User: The target is an anti-sigma factor antagonist from a Solirubrobacterales bacterium.

Target sequence: MQSNFAVETHITGGVVRLALSGELDLVSTPALERAMDELTPEVELIIIDLRAVEFMDSTGLHGVLRAQQRAHDSSQRFALIRGGDQVQRLFELTGVAEGLTIVDSPGELVEAHGTSWRQAETET

Starting minibinder: MDVFDELEEMVENLDPEDREDGERVLRIDIEVYRREIGSMSREERERMLREFYELMQYLRRIRLRRRARNQ

Here is the predicted structure of the unmutated complex.
Amino acid sequence: MQSNFAVETHITGGVVRLALSGELDLVSTPALERAMDELTPEVELIIIDLRAVEFMDSTGLHGVLRAQQRAHDSSQRFALIRGGDQVQRLFELTGVAEGLTIVDSPGELVEAHGTSWRQAETET
Amino acid sequence: MDVFDELEEMVENLDPEDREDGERVLRIDIEVYRREIGSMSREERERMLREFYELMQYLRRIRLRRRARNQ
């Protein structure tokens, strides 16, 4: 089984966004795990961006949940950017959506983080 | 016996409270993979079975935590 999966890592201060694309499944989930392994302890917020994920199966879902658990164990915040209908249906049917922070865009996470990037830049 | 048959057997053998979750997740995987699962290697099928079972244990823990909080 082959997958056209990719992870792009975007780092801004203590915030890392892992932009996933393609199919998150049995074959590709290890790539997400490796990206998580490469993050440093200084990361304060980990964002998994699901907007370009075409499909997710139960193994991909489990990989996302393990990523959340790893962040929690390290006292790091964890959020998802909402995926397409198939991905969100999987979260809803399994009942895991209530335990995940899912937002519609990265801007919501900046605001919910409670730190104004513009205020910090202006004052320092 | 393909991985679908093994997953169905696993779900049937879950405790009743976990079986409903297992059936929902299995339905999703069946719809996604039906045409392609026959081409999996033995190692891939064994890994899929392990990942599925571990996910069921994770969902069970979430359900148990919710019950404890709602009491």

Advisor: All structures and outcomes here are computed predictions, so experiments might show different effects on binding.

User: The first trial makes the replacement Leu55→Val in the binder's third helix. What happens?

Advisor: It ranks far lower, and the starting design remains the running best. Leucine rests against the target's Ser58, Leu61 and His62, whereas the variant has no reliable predicted placement. Shorter, β-branched valine probably fits that surface poorly.

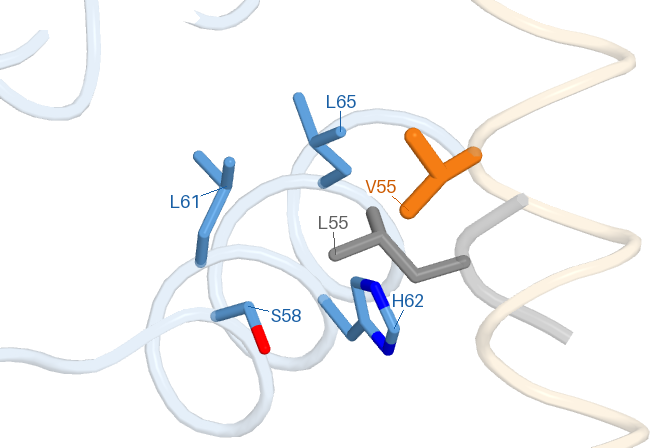
Leu55→Val near target Ser58, Leu61 and His62, with the old side chain gray, the new one orange and target residues blue. Throughout, dashed lines are the polar contacts of just the one model drawn; some don't hold up in repeat predictions, and the text doesn't count them.

User: What about Met48→Tyr, in the same helix?

Advisor: Predicted binding is stronger, making this the running best. Methionine touches the target's Leu26; tyrosine keeps that contact and adds Thr59. Its broad ring plausibly covers more of this patch.

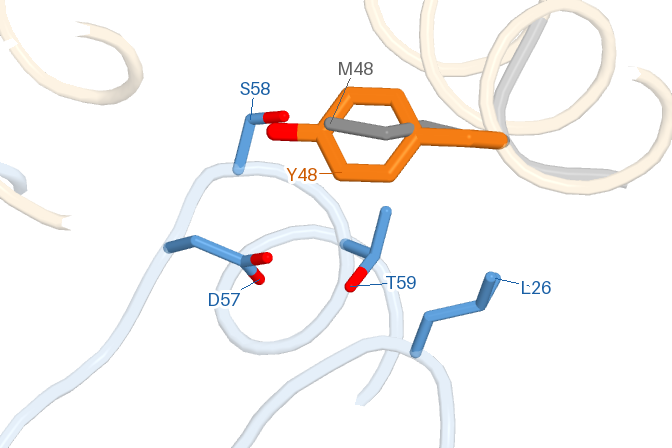
Met48→Tyr beside target Leu26 and Thr59.

User: And Ile62→Phe, farther along that helix?

Advisor: The rank is about the same, so isoleucine stays. It only grazes the target's Val96, while phenylalanine lies across Gly95, Val96 and Gly99. The added contact brings no clear benefit here.

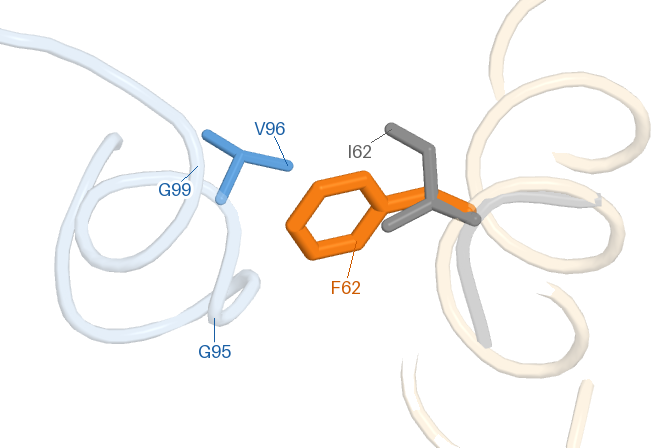
Ile62→Phe with target Gly95, Val96 and Gly99.

User: How does Glu51→Ile fare, also in the third helix?

Advisor: Predicted binding is far weaker. Glutamate touches the target's Thr59, hydrogen-bonds to its His62 and forms a salt bridge with its Arg66. Isoleucine can make neither polar interaction, which may explain why no dependable binding arrangement emerges.

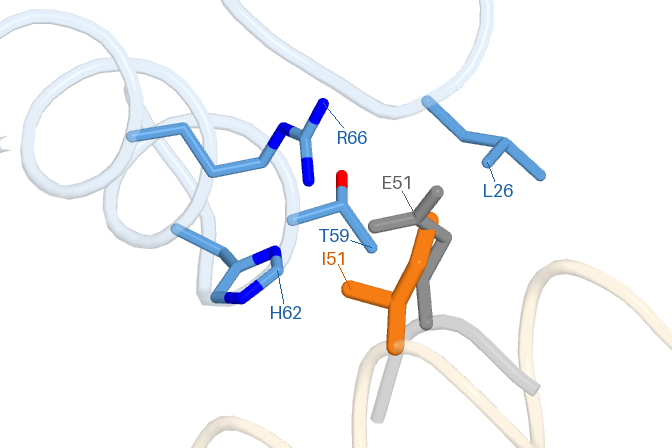
Glu51→Ile facing target Thr59, His62 and Arg66.

User: What comes of Val25→Ala/Leu55→Ile/Arg66→Trp?

Advisor: This ranks far lower, with the binder's placement uncertain. Originally, Val25 in the second helix touches target Ser58, Leu55 meets target Ser58, Leu61 and His62, and the binder's Arg66 hydrogen-bonds to the backbone of target Gly95. Any replacement could be responsible, though isoleucine is β-branched like the valine tried at 55.

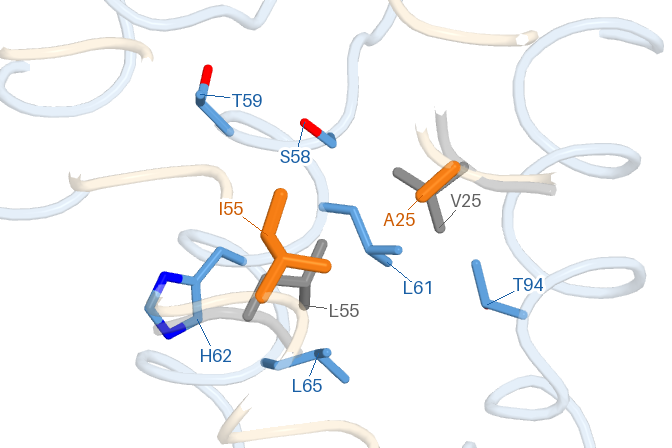
Leu55→Ile and Val25→Ala laid onto the earlier design's pose, near target Ser58, Leu61 and His62.

User: And Arg24→Tyr/Arg47→Lys/Glu51→Leu?

Advisor: Predicted binding is much weaker, and the complex cannot be modelled reliably. In the running best, Arg24 in the second helix touches target Leu93, while Arg47 in the third contacts target Leu26 and hydrogen-bonds to its backbone. Losing the Glu51 carboxylate again is a plausible cause, but this trial cannot isolate it.

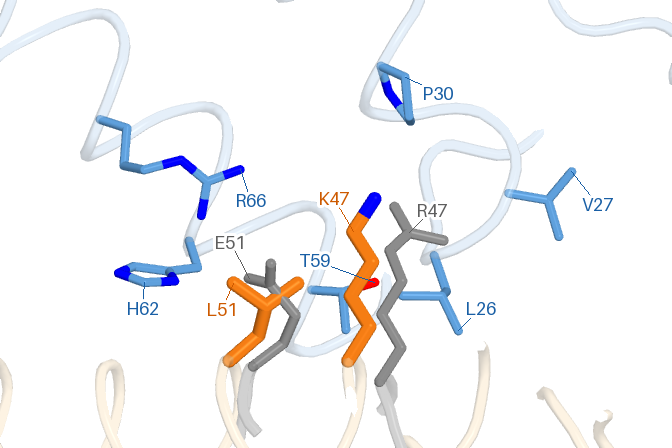
Glu51→Leu and Arg47→Lys with target Leu26, His62 and Arg66.

User: What does Asp29→Glu do in the second helix?

Advisor: It ranks lower. Aspartate hydrogen-bonds to both the side chain and backbone of target Ser58, despite lying near the like-charged target Asp57. Glutamate keeps these interactions, and binder Tyr33 gains contact with target Phe55. The contacts don't explain the drop, though the longer side chain may fit less comfortably.

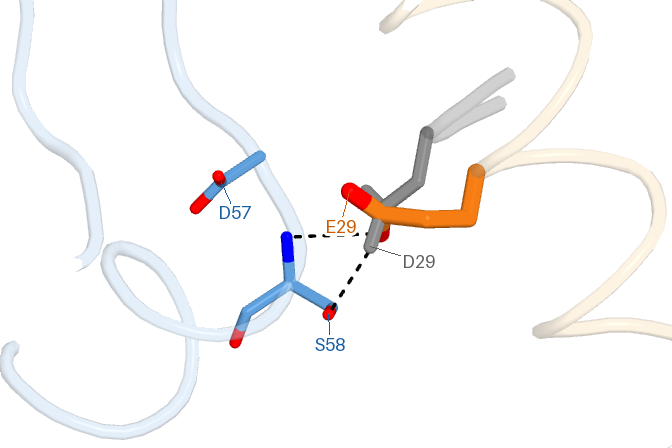
Asp29→Glu beside target Asp57 and Ser58.

User: And Asp29→Gln?

Advisor: Predicted binding is weaker. Glutamine removes the charge repulsion with target Asp57 and keeps the backbone hydrogen bond to Ser58, but loses the side-chain one. Binder Leu55 also loses contact with target His62. Precise geometry seems to matter more than relieving the repulsion.

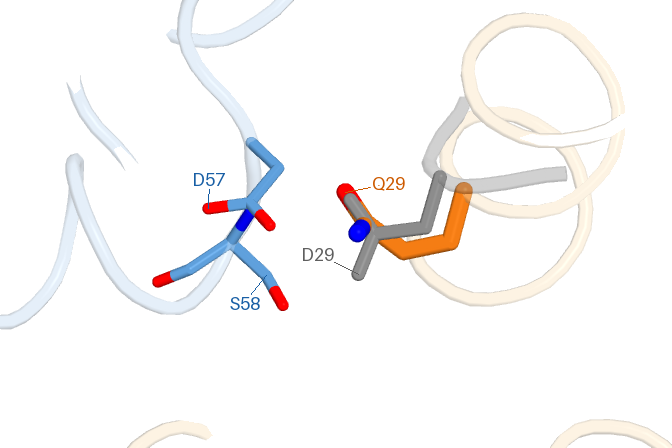
Asp29→Gln beside target Asp57 and Ser58.

User: How about Arg24→Glu/Ile28→Leu/Glu36→Phe?

Advisor: The combination ranks lower. Leu28, in the second helix, touches target Leu90 and Leu93 as isoleucine does, but Glu24 has less contact with Leu93 than arginine. In the loop, Phe36 removes a like-charge pairing with target Glu23 while only brushing it. Binder Glu51 also loses contact with target Thr59. No single cause stands out.

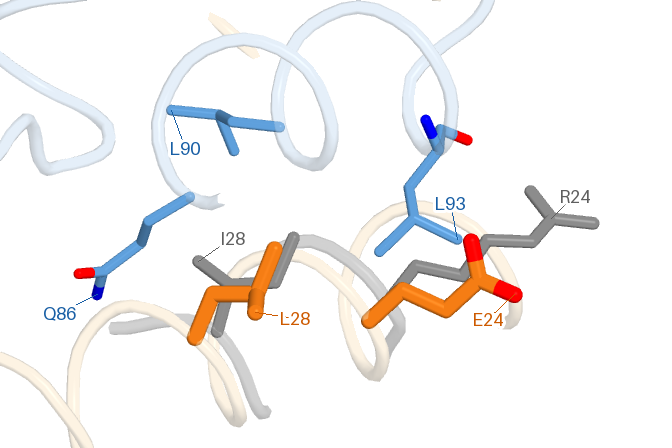
Ile28→Leu and Arg24→Glu near target Leu90 and Leu93.

User: What happens with Arg24→Leu/Leu55→Phe/Tyr58→Phe?

Advisor: Predicted binding is weaker. Phe55 keeps leucine's partners and adds target Leu65, while Phe58 keeps tyrosine's contact with Leu65 and adds target His62. However, Leu24 only skims target Leu93 and Thr94, binder Ile28 and Glu51 lose their respective contacts with Leu93 and Thr59, and binder Arg27 nears the like-charged target Arg89. The rings may shift the binder, though the effects cannot be separated.

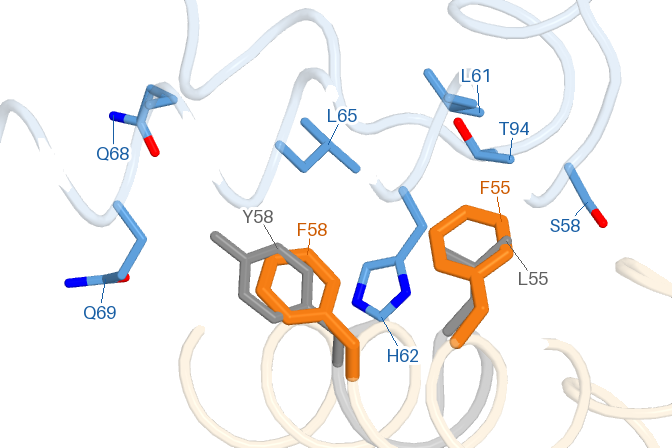
Leu55→Phe and Tyr58→Phe with target Leu61, His62 and Leu65.

User: And Leu55→Tyr alone?

Advisor: It ranks far lower, with no trustworthy placement on the target. Tyrosine brings bulk and a hydroxyl to where leucine meets target Ser58, Leu61 and His62. Since smaller valine also fares poorly, this site seems selective for leucine's shape.

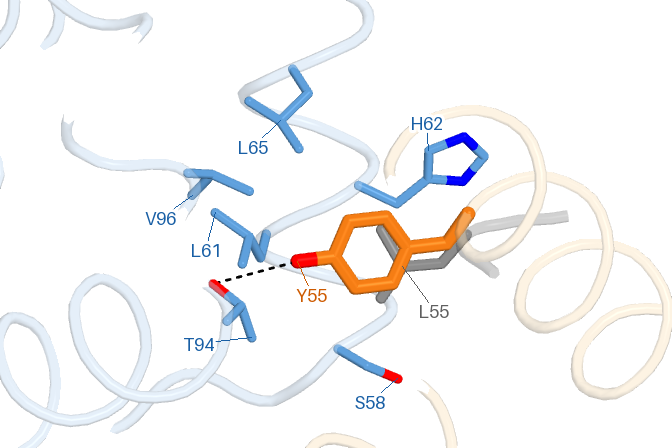
Leu55→Tyr near target Ser58, Leu61 and His62.

User: What about Asp29→Thr?

Advisor: Predicted binding is far weaker, and the binding arrangement becomes uncertain. Threonine's short, branched side chain probably cannot reproduce aspartate's hydrogen bonds to target Ser58.

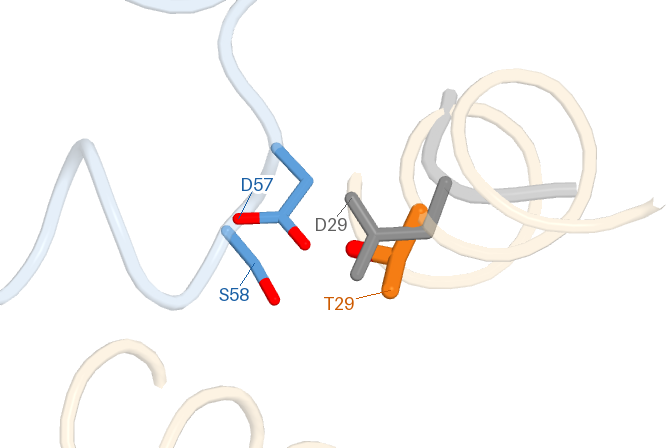
Asp29→Thr laid onto the earlier design's pose, beside target Asp57 and Ser58.

User: How does Val32→Asn fare, in the second helix?

Advisor: It ranks higher and becomes the running best, keeping Tyr48. Valine makes only glancing contact with target Met56 and Gln86. Asparagine settles against Phe55 and Gln86, and binder Tyr33 also reaches target Phe55. A small amide may suit this partly polar spot.

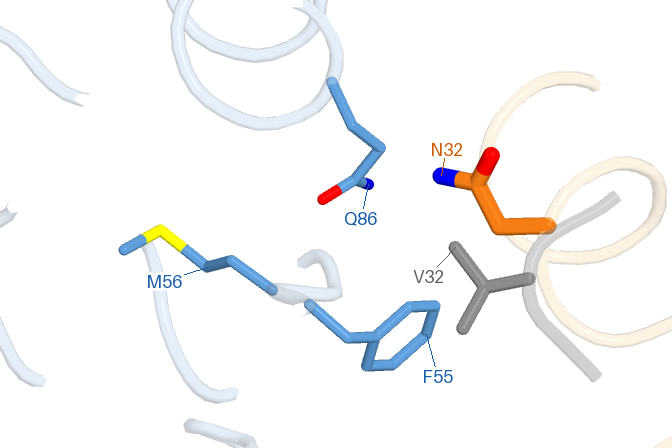
Val32→Asn among target Phe55, Met56 and Gln86.

User: And Glu51→Asp?

Advisor: Predicted binding is weaker. Aspartate retains the Thr59 contact, His62 hydrogen bond and Arg66 salt bridge with the target, even adding a backbone hydrogen bond to His62. But binder Arg24 loses its hydrogen bond to the backbone of target Leu93. Perhaps the shorter acid keeps its partners by pulling the binder out of position.

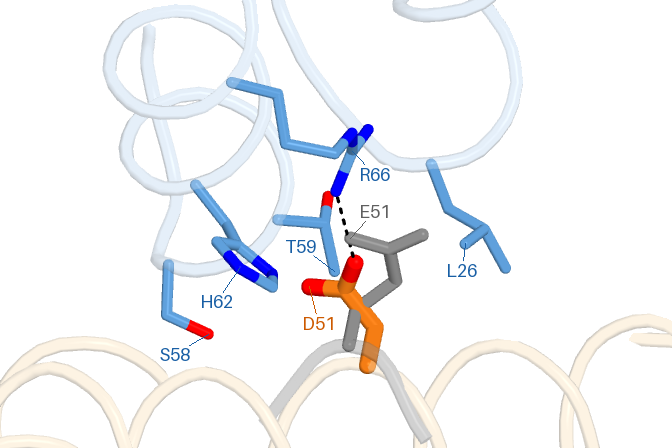
Glu51→Asp facing target Thr59, His62 and Arg66.

User: What does Ile28→Phe/Glu44→Leu/Ile62→Phe do?

Advisor: This ranks higher, and all three replacements join the running best. Phe28 keeps isoleucine's contacts with target Leu90 and Leu93 and adds Gln86 and Arg89. Leu44, in the third helix, nestles against target Leu26 and Val27, which glutamate hardly reaches. Phe62 extends from target Val96 to Gly95 and Gly99.

Broader nonpolar coverage probably outweighs binder Tyr33 losing its contacts with target Phe55 and Asp57, including a hydrogen bond. Phe62 alone was neutral earlier, which points toward the other two without crediting either individually.

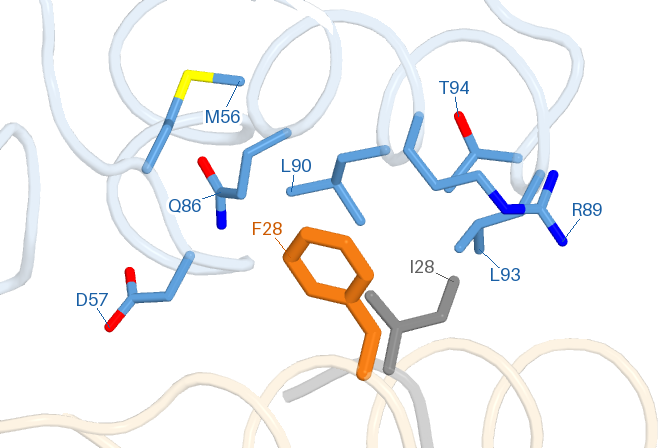
Ile28→Phe with target Gln86, Arg89, Leu90 and Leu93.

User: How about Glu36→Arg/Ser39→Arg/Arg42→Glu, in the loop and early third helix?

Advisor: Predicted binding is far weaker. None of the original residues steadily touches the target, nor do Arg39 and Glu42. Arg36 gains salt bridges with target Glu23 and Asp25, and binder Asn32 gains a hydrogen bond to target Gln86, while binder Phe52 loses contact with target Ser58. These contacts don't explain so large a drop.

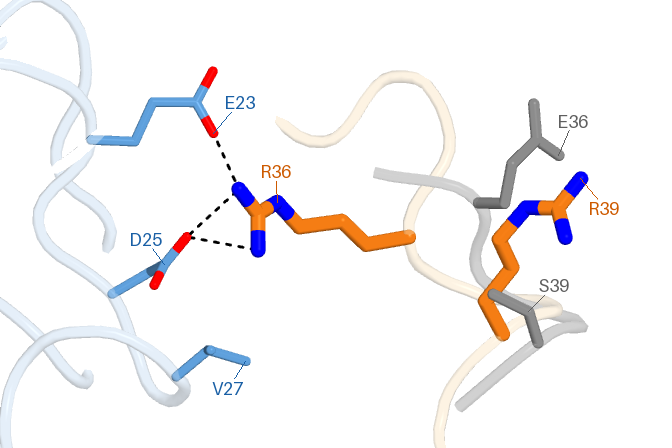
Glu36→Arg and Ser39→Arg near target Glu23, Asp25 and Val27.

User: And Asp2→Ser, near the binder's N-terminus?

Advisor: The rank is essentially unchanged, and aspartate stays. Neither side chain makes lasting contact with the target.

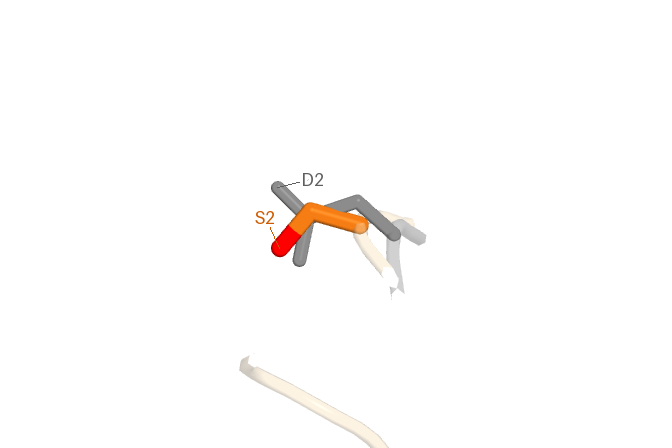
Asp2→Ser, with no target residue close enough to draw.

User: What about Met40→Leu, in the loop?

Advisor: Predicted binding is about the same, so methionine stays. At this stage, neither residue engages the target consistently.

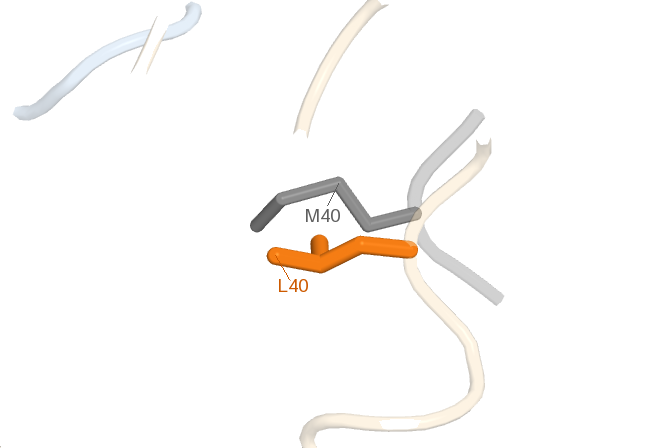
Met40→Leu, with no target residue close enough to draw.

User: Which design is best overall?

Advisor: The one carrying Ile28→Phe/Val32→Asn/Glu44→Leu/Met48→Tyr/Ile62→Phe. It ranks far higher than the start, and its interface is confidently predicted.

Final sequence: MDVFDELEEMVENLDPEDREDGERVLRFDIENYRREIGSMSRELRERYLREFYELMQYLRRFRLRRRARNQ

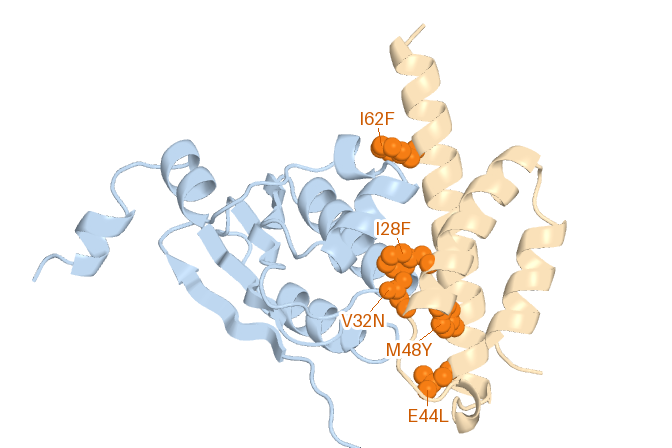
The final complex, with the target pale blue, the binder pale orange and side chains that differ from the start as orange spheres.

User: What does this target want from a binder?

Advisor: The predictions favor three closely fitted binder residues: Leu55 against target Ser58, Leu61 and His62; Glu51 reaching target His62 and Arg66; and Asp29 hydrogen-bonding to target Ser58.

Around them, they favor a broad ring at binder position 48 over target Leu26 and Thr59, and a small amide at 32 beside target Phe55. Nonpolar coverage from binder Phe28 over target Leu90 and Leu93, Leu44 over Leu26 and Val27, and Phe62 over Val96 is favored as a set. The binder's Arg24, Arg35, Arg47 and Arg66 add hydrogen bonds or salt bridges, though none is tested alone.

The predictions disfavor β-branched or aromatic residues at binder position 55, nonpolar or shorter ones at 51, and even close relatives of aspartate at 29. They also caution against counting on extra contacts or salt bridges, since several variants gain them and still rank lower.